User: The target is a SnoaL-like domain-containing protein from Actinomycetes: MTEIAERLDAYVRFWNTGTEHEQRACAEAAFTDGVEYRAQIGVLGGTQALIDFRNQFAAHMGPVALRLREQPQIHHGRARLRWEILTGDGAETSFATGTDVLHLEEDGRISSVTVFLDRAPEGFDPAAHD

The starting antibody Fv, numbered sequentially along each chain, is: VH: QVQLQESGAELVRPGASVKLSCKASGYTFTVLPINWVKQRPGQGLEWIGNIFTFDDRTNYNQKFKDKATLTVDKSSNTAYIQLSSPTSEDSAVYYCTRYFLEEDYWGQGTTLTVSA VL: DIQLTQSPALMSASPGEKVTMTCSASSSVESVYWYQQKPRSSPKPWIYLGSNLESGVPARFSGSGSGTSYSLTISSMEAEDAATYYCQQVKNGLLTFGGGTKLELK

Predicted structure:
Amino acid sequence: MTEIAERLDAYVRFWNTGTEHEQRACAEAAFTDGVEYRAQIGVLGGTQALIDFRNQFAAHMGPVALRLREQPQIHHGRARLRWEILTGDGAETSFATGTDVLHLEEDGRISSVTVFLDRAPEGFDPAAHD
Amino acid sequence: QVQLQESGAELVRPGASVKLSCKASGYTFTVLPINWVKQRPGQGLEWIGNIFTFDDRTNYNQKFKDKATLTVDKSSNTAYIQLSSPTSEDSAVYYCTRYFLEEDYWGQGTTLTVSA
Amino acid sequence: DIQLTQSPALMSASPGEKVTMTCSASSSVESVYWYQQKPRSSPKPWIYLGSNLESGVPARFSGSGSGTSYSLTISSMEAEDAATYYCQQVKNGLLTFGGGTKLELK
Repeated sequence: MTEIAERLDAYVRFWNTGTEHEQRACAEAAFTDGVEYRAQIGVLGGTQALIDFRNQFAAHMGPVALRLREQPQIHHGRARLRWEILTGDGAETSFATGTDVLHLEEDGRISSVTVFLDRAPEGFDPAAHD
Repeated sequence: QVQLQESGAELVRPGASVKLSCKASGYTFTVLPINWVKQRPGQGLEWIGNIFTFDDRTNYNQKFKDKATLTVDKSSNTAYIQLSSPTSEDSAVYYCTRYFLEEDYWGQGTTLTVSA
Repeated sequence: DIQLTQSPALMSASPGEKVTMTCSASSSVESVYWYQQKPRSSPKPWIYLGSNLESGVPARFSGSGSGTSYSLTISSMEAEDAATYYCQQVKNGLLTFGGGTKLELK
């Protein structure tokens, strides 16, 4: 549990860190090299693609934060994380909530992230991203 | 496909408020901000500001803060720019644009002429 | 706020010449985007994230750089490449355009 807990902490910190050094360290700690990230807005492969996506999202949105809404559930090499993305000044405006299902390798690194929206941003049309 | 359809050319008198529109289709309107860009004849591109449709948050270039007002109508997926007290300095092509990584879309531009 | 300075403002090149233009940021940025604009047309997305060519952009174009210094290179000038090129960046929700480099066919 300690190794998996450290991997999941690195995952959450990856979305929250503002420095290039820290985000690369978090990505290396959290993900396998070939990680796949699947969300309604797109499919990304590899850690560099995730870094690029994260950085451009933050560049467009300004202050952003991701927080967990509850403790992770972990069993049989899978983890479920329920999260909220906050934006705006002071990262206080709720942009979306969602659920990530993670595939964990034997060393605890994340090889797959599947993202489901629980509450989409207002006006989001999932069909437009098909 | 993603389209940003802008309103037609406008000719206005100095001081008469004008409102230009940008209708978005083919993507989720509220996920990414709509940016507005001004280009005077023979001049470069100037960013005016942007608007996030999910919470109406705006960012403005300081130069345009007292000139432009950005709004959205979520029911019609349309963004607007309103120009107050137009002068000949406001005569330009106005573009709306939305981009993220390789997905980078521009409207066709709306020409505004403010008669001297 | 970030300032982007493009150099040179105006340049000419003959067919086959190598062309390089620059975009300098007043402080470090994540990356830049490049746009090509011809007269009476809207800007066309050309390069994203500093070095990635948009679909349909000829392979003779390349982009490079990081931090405060970025460049666009045409390995061998062609007549259709005559246009004005703009760089652009976003940081904290605020966009900045460079002043543009007008490239003319000599």

Advisor: All structures and binding outcomes here are computational estimates, and none has been measured.

User: What does VL p.Glu54Gln + p.Lys91Ser do?

Advisor: It is predicted to improve binding and becomes the parent sequence. Position 54 in CDR-L2 has no consistent contact either way, and position 91 in CDR-L3 only grazes target Ala59 before and after, so the contacts leave the gain unexplained.

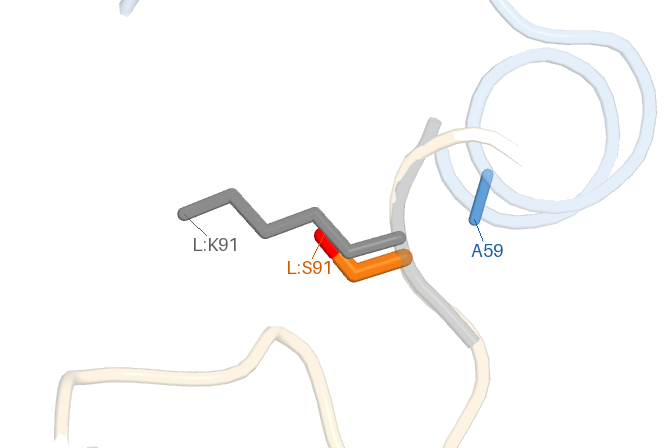
VL p.Lys91Ser beside target Ala59, with the old side chain gray, the new one orange and the target blue. Each close-up shows one of several predicted models, with close polar atoms joined by dashes; a bond that most other predictions lack is treated as absent in the text.

User: And VH p.Phe54Tyr + VL p.Gly93Arg?

Advisor: Predicted binding is about the same, so the parent stays. In CDR-H2, the new tyrosine keeps target Phe95 and trades Ser94 and Glu122 for Met61. The CDR-L3 arginine retains the backbone hydrogen bond to target Ala59, meets Met61 and Gly62, and forms a salt bridge with Asp89. VL Glu30 loses its hydrogen bond to target Asn55, perhaps offsetting these gains.

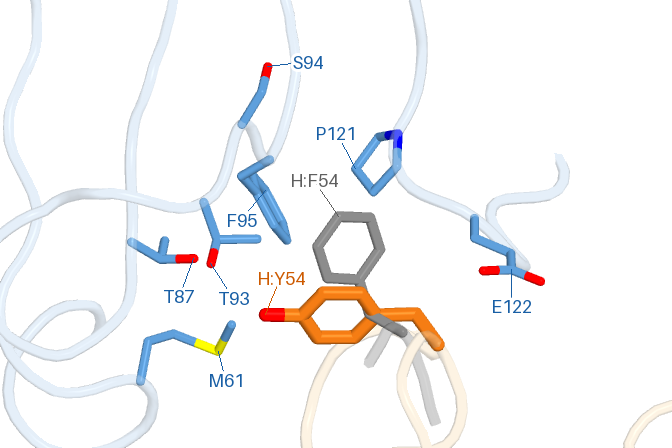
VH p.Phe54Tyr near target Met61, Phe95 and Glu122.

User: What about VH p.Phe100Gln + VL p.Glu30His?

Advisor: This variant is far less likely to bind, by the model, and has no reliable placement. The parent's CDR-H3 phenylalanine nestles among target Phe53, Gln56, Phe57 and His60, an aromatic patch that probably suits glutamine poorly. The CDR-L1 glutamate that hydrogen-bonds to target Asn55 is also replaced, so either substitution could be responsible.

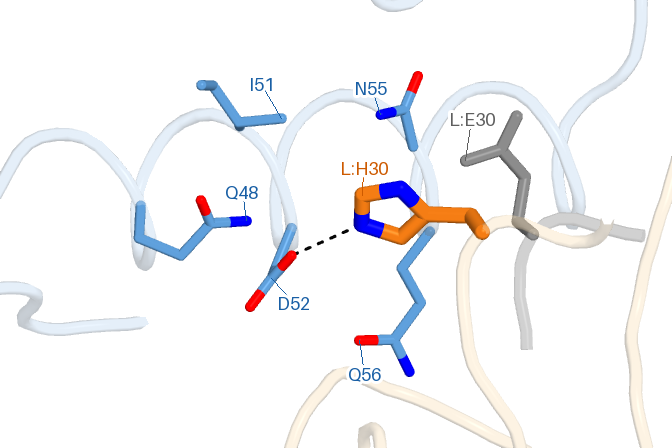
VL p.Glu30His near target Asp52, Asn55 and Gln56.

User: How does VH p.Arg57Gln + p.Leu101Tyr fare?

Advisor: It is predicted to impair binding greatly, leaving no dependable complex. In the parent, the CDR-H2 arginine hydrogen-bonds to target Met61's backbone, and the CDR-H3 leucine rests against Phe53 and Gln56. Glutamine may fall short, or tyrosine may crowd the helix.

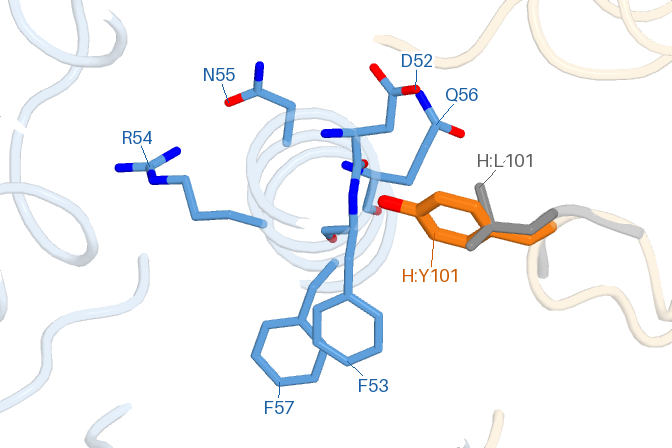
VH p.Leu101Tyr, overlaid on the parent's pose, near target Phe53 and Gln56.

User: And VH p.Tyr27Thr + p.Phe54Asp?

Advisor: By the model, it is less likely to bind. In CDR-H1, threonine only brushes target Ala128 and His129, where tyrosine lay against His129. The aspartate loses target Ser94 and Phe95 but stays beside Glu122, where like charges may repel.

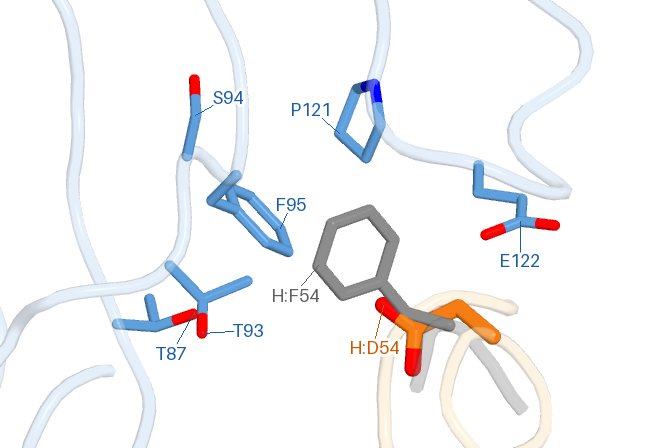
VH p.Phe54Asp near target Ser94, Phe95 and Glu122.

User: What happens with VH p.Phe54Tyr + VH p.Tyr99Phe + VL p.Ser31Thr?

Advisor: The combination is predicted to improve binding and is the new parent. VH Tyr54 contacts target Met61 and Phe95, and hydrogen-bonds to Thr87. In CDR-H3, Phe99 stays against target His60 and adds a hydrogen bond through its backbone. VL Thr31 in CDR-L1 newly grazes target Gln56. No single substitution can be credited.

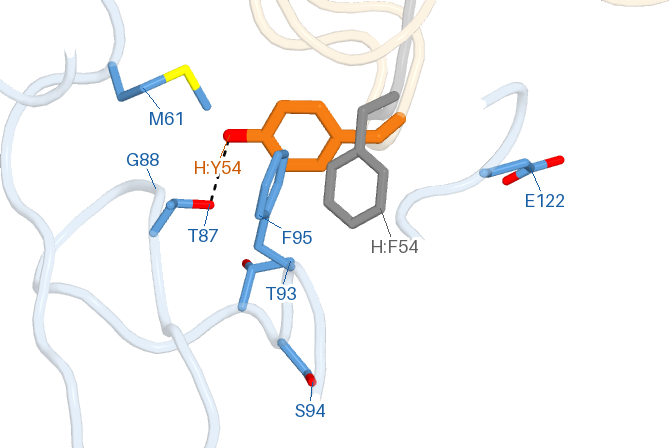
VH p.Phe54Tyr near target Met61, Thr87 and Phe95.

User: And VH p.Thr30Phe + p.Phe100Glu?

Advisor: Predicted binding is much poorer, and the antibody docks differently. Position 30 in CDR-H1 gives up target Gly123 and a hydrogen bond to Glu122's backbone, landing on Asp9 and Arg13. The glutamate abandons the aromatic patch and just brushes target Ala5, plausibly because burying a charge there is costly.

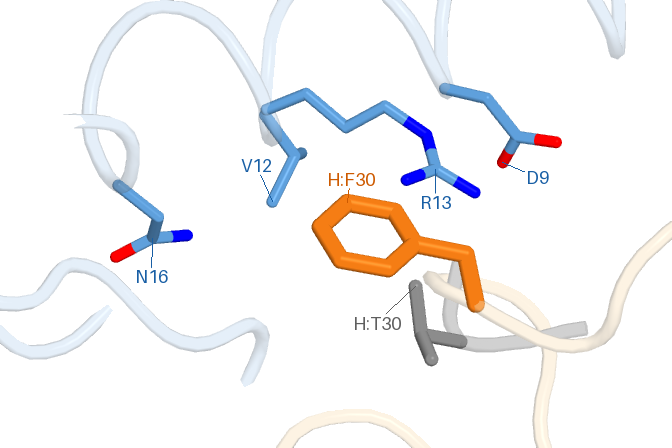
VH p.Thr30Phe, with the parent overlaid on the new pose, near target Asp9 and Arg13.

User: What about VH p.Pro33Val + p.Arg57Ile + p.Leu101Ile?

Advisor: These are predicted to impair binding severely, and the pose shifts. VH Ile101 keeps target Phe53 and Gln56 and adds a backbone hydrogen bond to His60. However, the CDR-H1 valine loses proline's light touch on target His60, and VH Ile57 cannot reproduce arginine's bond to Met61. Contacts with target Phe124 and Thr87 also disappear.

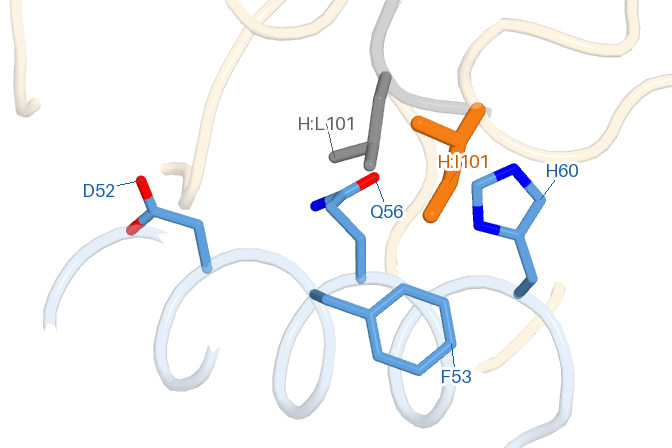
VH p.Leu101Ile near target Phe53, Gln56 and His60.

User: How about VL p.Thr31Trp + p.Leu49Val?

Advisor: The model makes this variant far less likely to bind. Tryptophan loses threonine's faint contact with target Gln56, while the CDR-L2 valine touches Asp52 and Gln56 as leucine does. Such modest changes do not explain the drop.

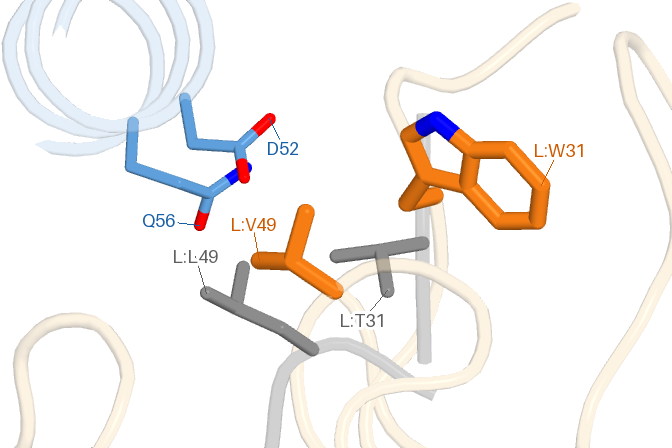
VL p.Thr31Trp + p.Leu49Val near target Asp52 and Gln56.

User: And VL p.Thr31Ser + p.Gly93Leu?

Advisor: The pair is predicted to impair binding sharply, with no trustworthy pose. Serine at 31 served in earlier parents, so suspicion falls on replacing the glycine whose backbone binds target Ala59. Arginine was tolerated there, which suggests a problem with leucine's branched, nonpolar side chain rather than a strict need for glycine.

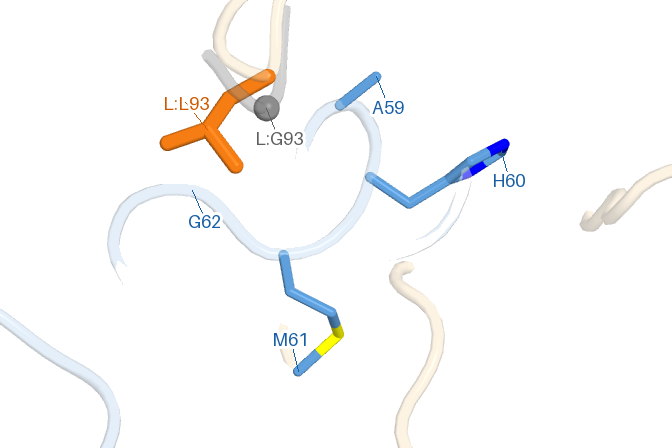
VL p.Gly93Leu near target Ala59, His60, Met61 and Gly62.

User: What does VH p.Arg57Asn + VH p.Phe99Leu + VL p.Leu49Met do?

Advisor: It is much less likely to bind, by the model. VH Asn57 loses the bond to target Met61, and VH Leu99 keeps its backbone bond to His60 but no longer nestles against it. VL Met49 preserves contact with target Asp52 and Gln56, so the VH substitutions are likelier causes.

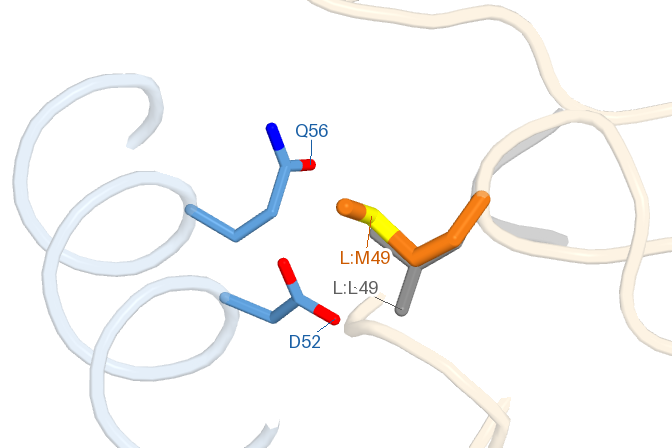
VL p.Leu49Met near target Asp52 and Gln56.

User: And VH p.Tyr27Phe + VH p.Leu32His + VL p.Tyr33Asn?

Advisor: A large loss of binding is predicted, and the antibody cannot be placed reliably. In the parent, VH Tyr27 merely skims target Asp125 and Ala128, VH Leu32 in CDR-H1 lies against His60, and VL Tyr33 in CDR-L1 both cradles and hydrogen-bonds to Gln56. Smaller or more polar replacements at the latter positions may fit poorly.

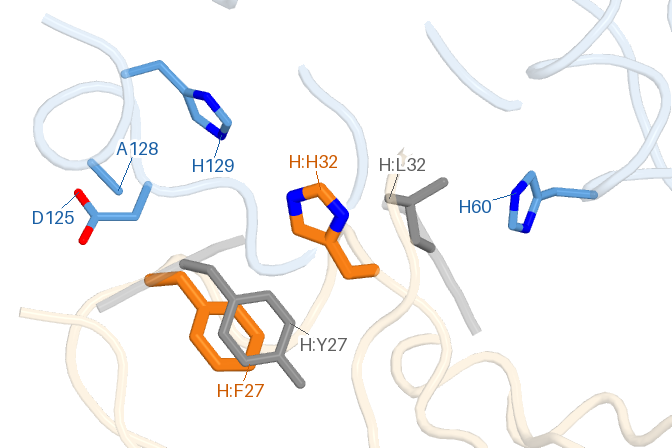
VH p.Tyr27Phe + p.Leu32His, overlaid on the parent's pose, near target His60, Asp125 and Ala128.

User: What about VH p.Leu32Val + p.Phe99Val?

Advisor: This is predicted to impair binding. VH Val32 still reaches target His60, but VH Val99 retains only the backbone bond to it, and VH Val31 loses target Phe124. As with leucine at 99, a ring appears to cover the histidine better.

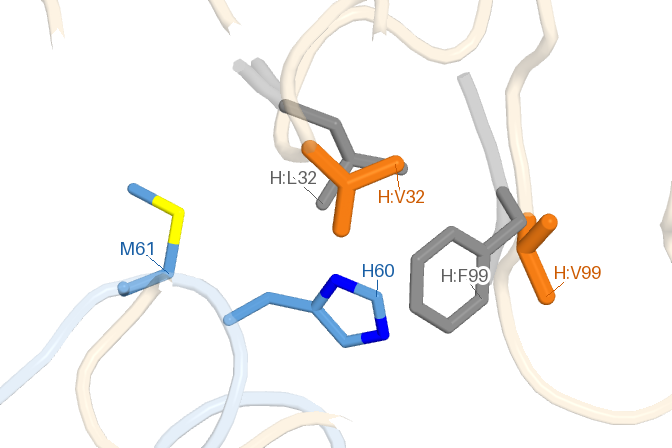
VH p.Leu32Val + p.Phe99Val near target His60 and Met61.

User: And VH p.Phe52Asp + VL p.Tyr33Asn?

Advisor: The variant is far less likely to bind, by the model, and no convincing pose emerges. A charge replaces the CDR-H2 ring that lies against target His60 and Met61, and the tyrosine holding Gln56 is gone again. Either could explain it.

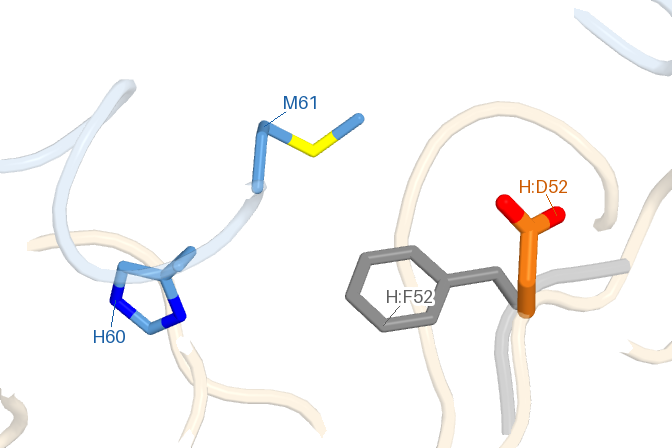
VH p.Phe52Asp, overlaid on the parent's pose, near target His60 and Met61.

User: How does VH p.Tyr54Gly + VL p.Glu30Asp fare?

Advisor: It is predicted to improve binding and becomes the parent. Glycine gives up target Met61, Thr87 and Phe95, only skimming Glu122 and Gly123, so that ring is dispensable here. The shorter aspartate hydrogen-bonds to target Asn55 and Gln56, which glutamate only grazed. These bonds may drive the gain, though neither substitution is tested alone.

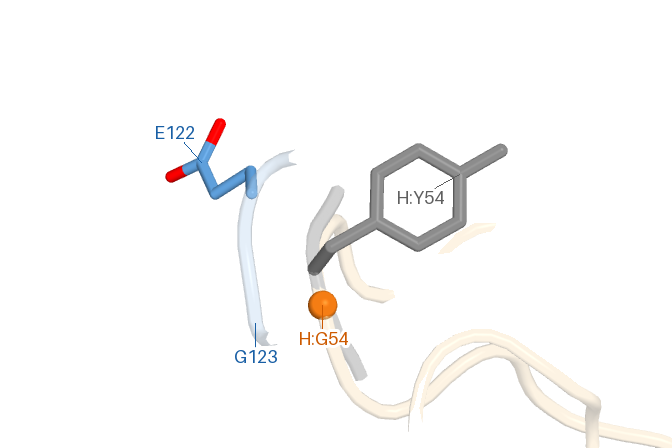
VH p.Tyr54Gly, with the previous parent overlaid on the new pose, near target Glu122 and Gly123.

User: And VH p.Leu101Phe + VL p.Asn92Asp?

Advisor: Together they are predicted to impair binding greatly, with a shifted pose. VH Phe101 spreads across the aromatic patch, apparently displacing VH Phe100 from target Phe53 and Gln56 toward Met61 and Phe95. In CDR-L3, the aspartate loses asparagine's backbone bond to target Ala59.

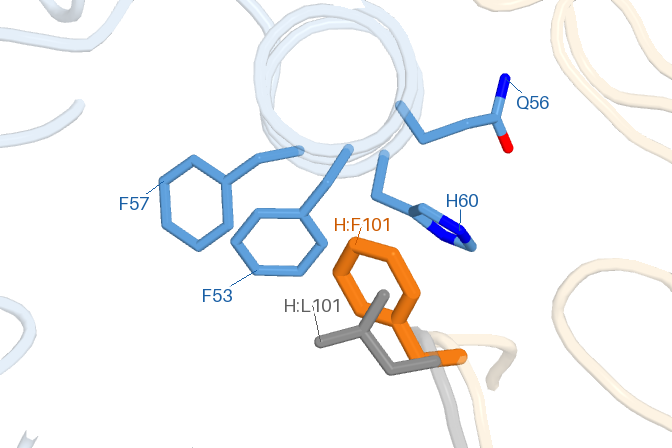
VH p.Leu101Phe, with the parent overlaid on the new pose, near target Phe53, Gln56, Phe57 and His60.

User: What about VH p.Phe29Ile + p.Phe52Trp?

Advisor: Binding is far less likely, by the model. The CDR-H1 isoleucine keeps target Ile41 but loses Phe57, while tryptophan still meets Met61. VL Asp30 also loses its bonds to target Asn55 and Gln56, suggesting a disturbance that spreads across the interface.

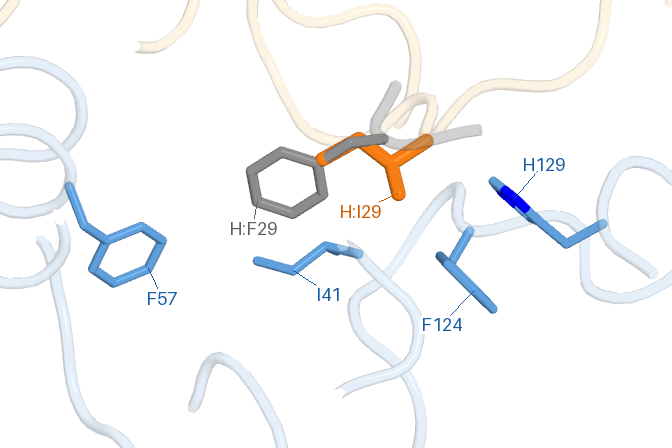
VH p.Phe29Ile near target Ile41 and Phe57.

User: Which design is best overall, and what does this target want?

Advisor: The best carries VH p.Phe54Gly + p.Tyr99Phe and VL p.Glu30Asp + p.Ser31Thr + p.Glu54Gln + p.Lys91Ser. It has a confidently modelled interface and is predicted to bind far better than the start: VH: QVQLQESGAELVRPGASVKLSCKASGYTFTVLPINWVKQRPGQGLEWIGNIFTGDDRTNYNQKFKDKATLTVDKSSNTAYIQLSSPTSEDSAVYYCTRFFLEEDYWGQGTTLTVSA VL: DIQLTQSPALMSASPGEKVTMTCSASSSVDTVYWYQQKPRSSPKPWIYLGSNLQSGVPARFSGSGSGTSYSLTISSMEAEDAATYYCQQVSNGLLTFGGGTKLELK

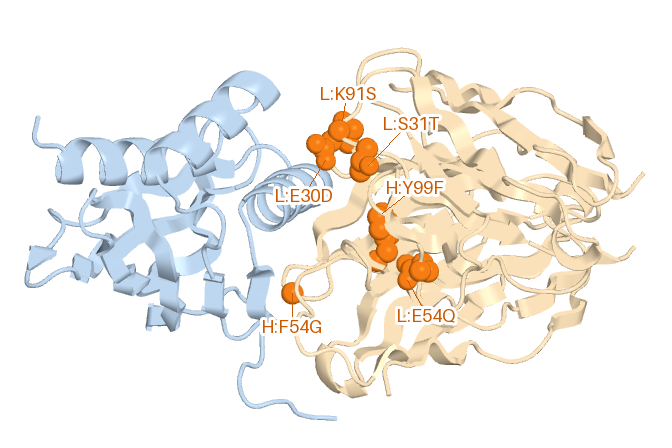
The final complex, with the target pale blue, the antibody pale orange and side chains that differ from the start as orange spheres.

The predictions favor nonpolar cover around the target's helical stretch from Asp52 to Met61: VH Phe100 on the aromatic patch, rings at VH 29, 52 and 99, and leucines at VH 32 and 101 and VL 49. VH Val31 adds contact with target Phe95, Pro121 and Phe124. Target Asn55 and Gln56 suit hydrogen-bonding partners, VL Asp30 and Tyr33, while Ala59 pairs with the backbone of VL Asn92 and Gly93. VH 54 can be as small as glycine.

The predictions disfavor polar replacements at VH 100, aromatic bulk at VH 101, aliphatic residues at VH 99 and aspartate at VH 52 or 54. Every variant replacing VH Arg57 or VL Tyr33 also fares poorly. Since all substitutions come in combinations, these preferences remain inferences.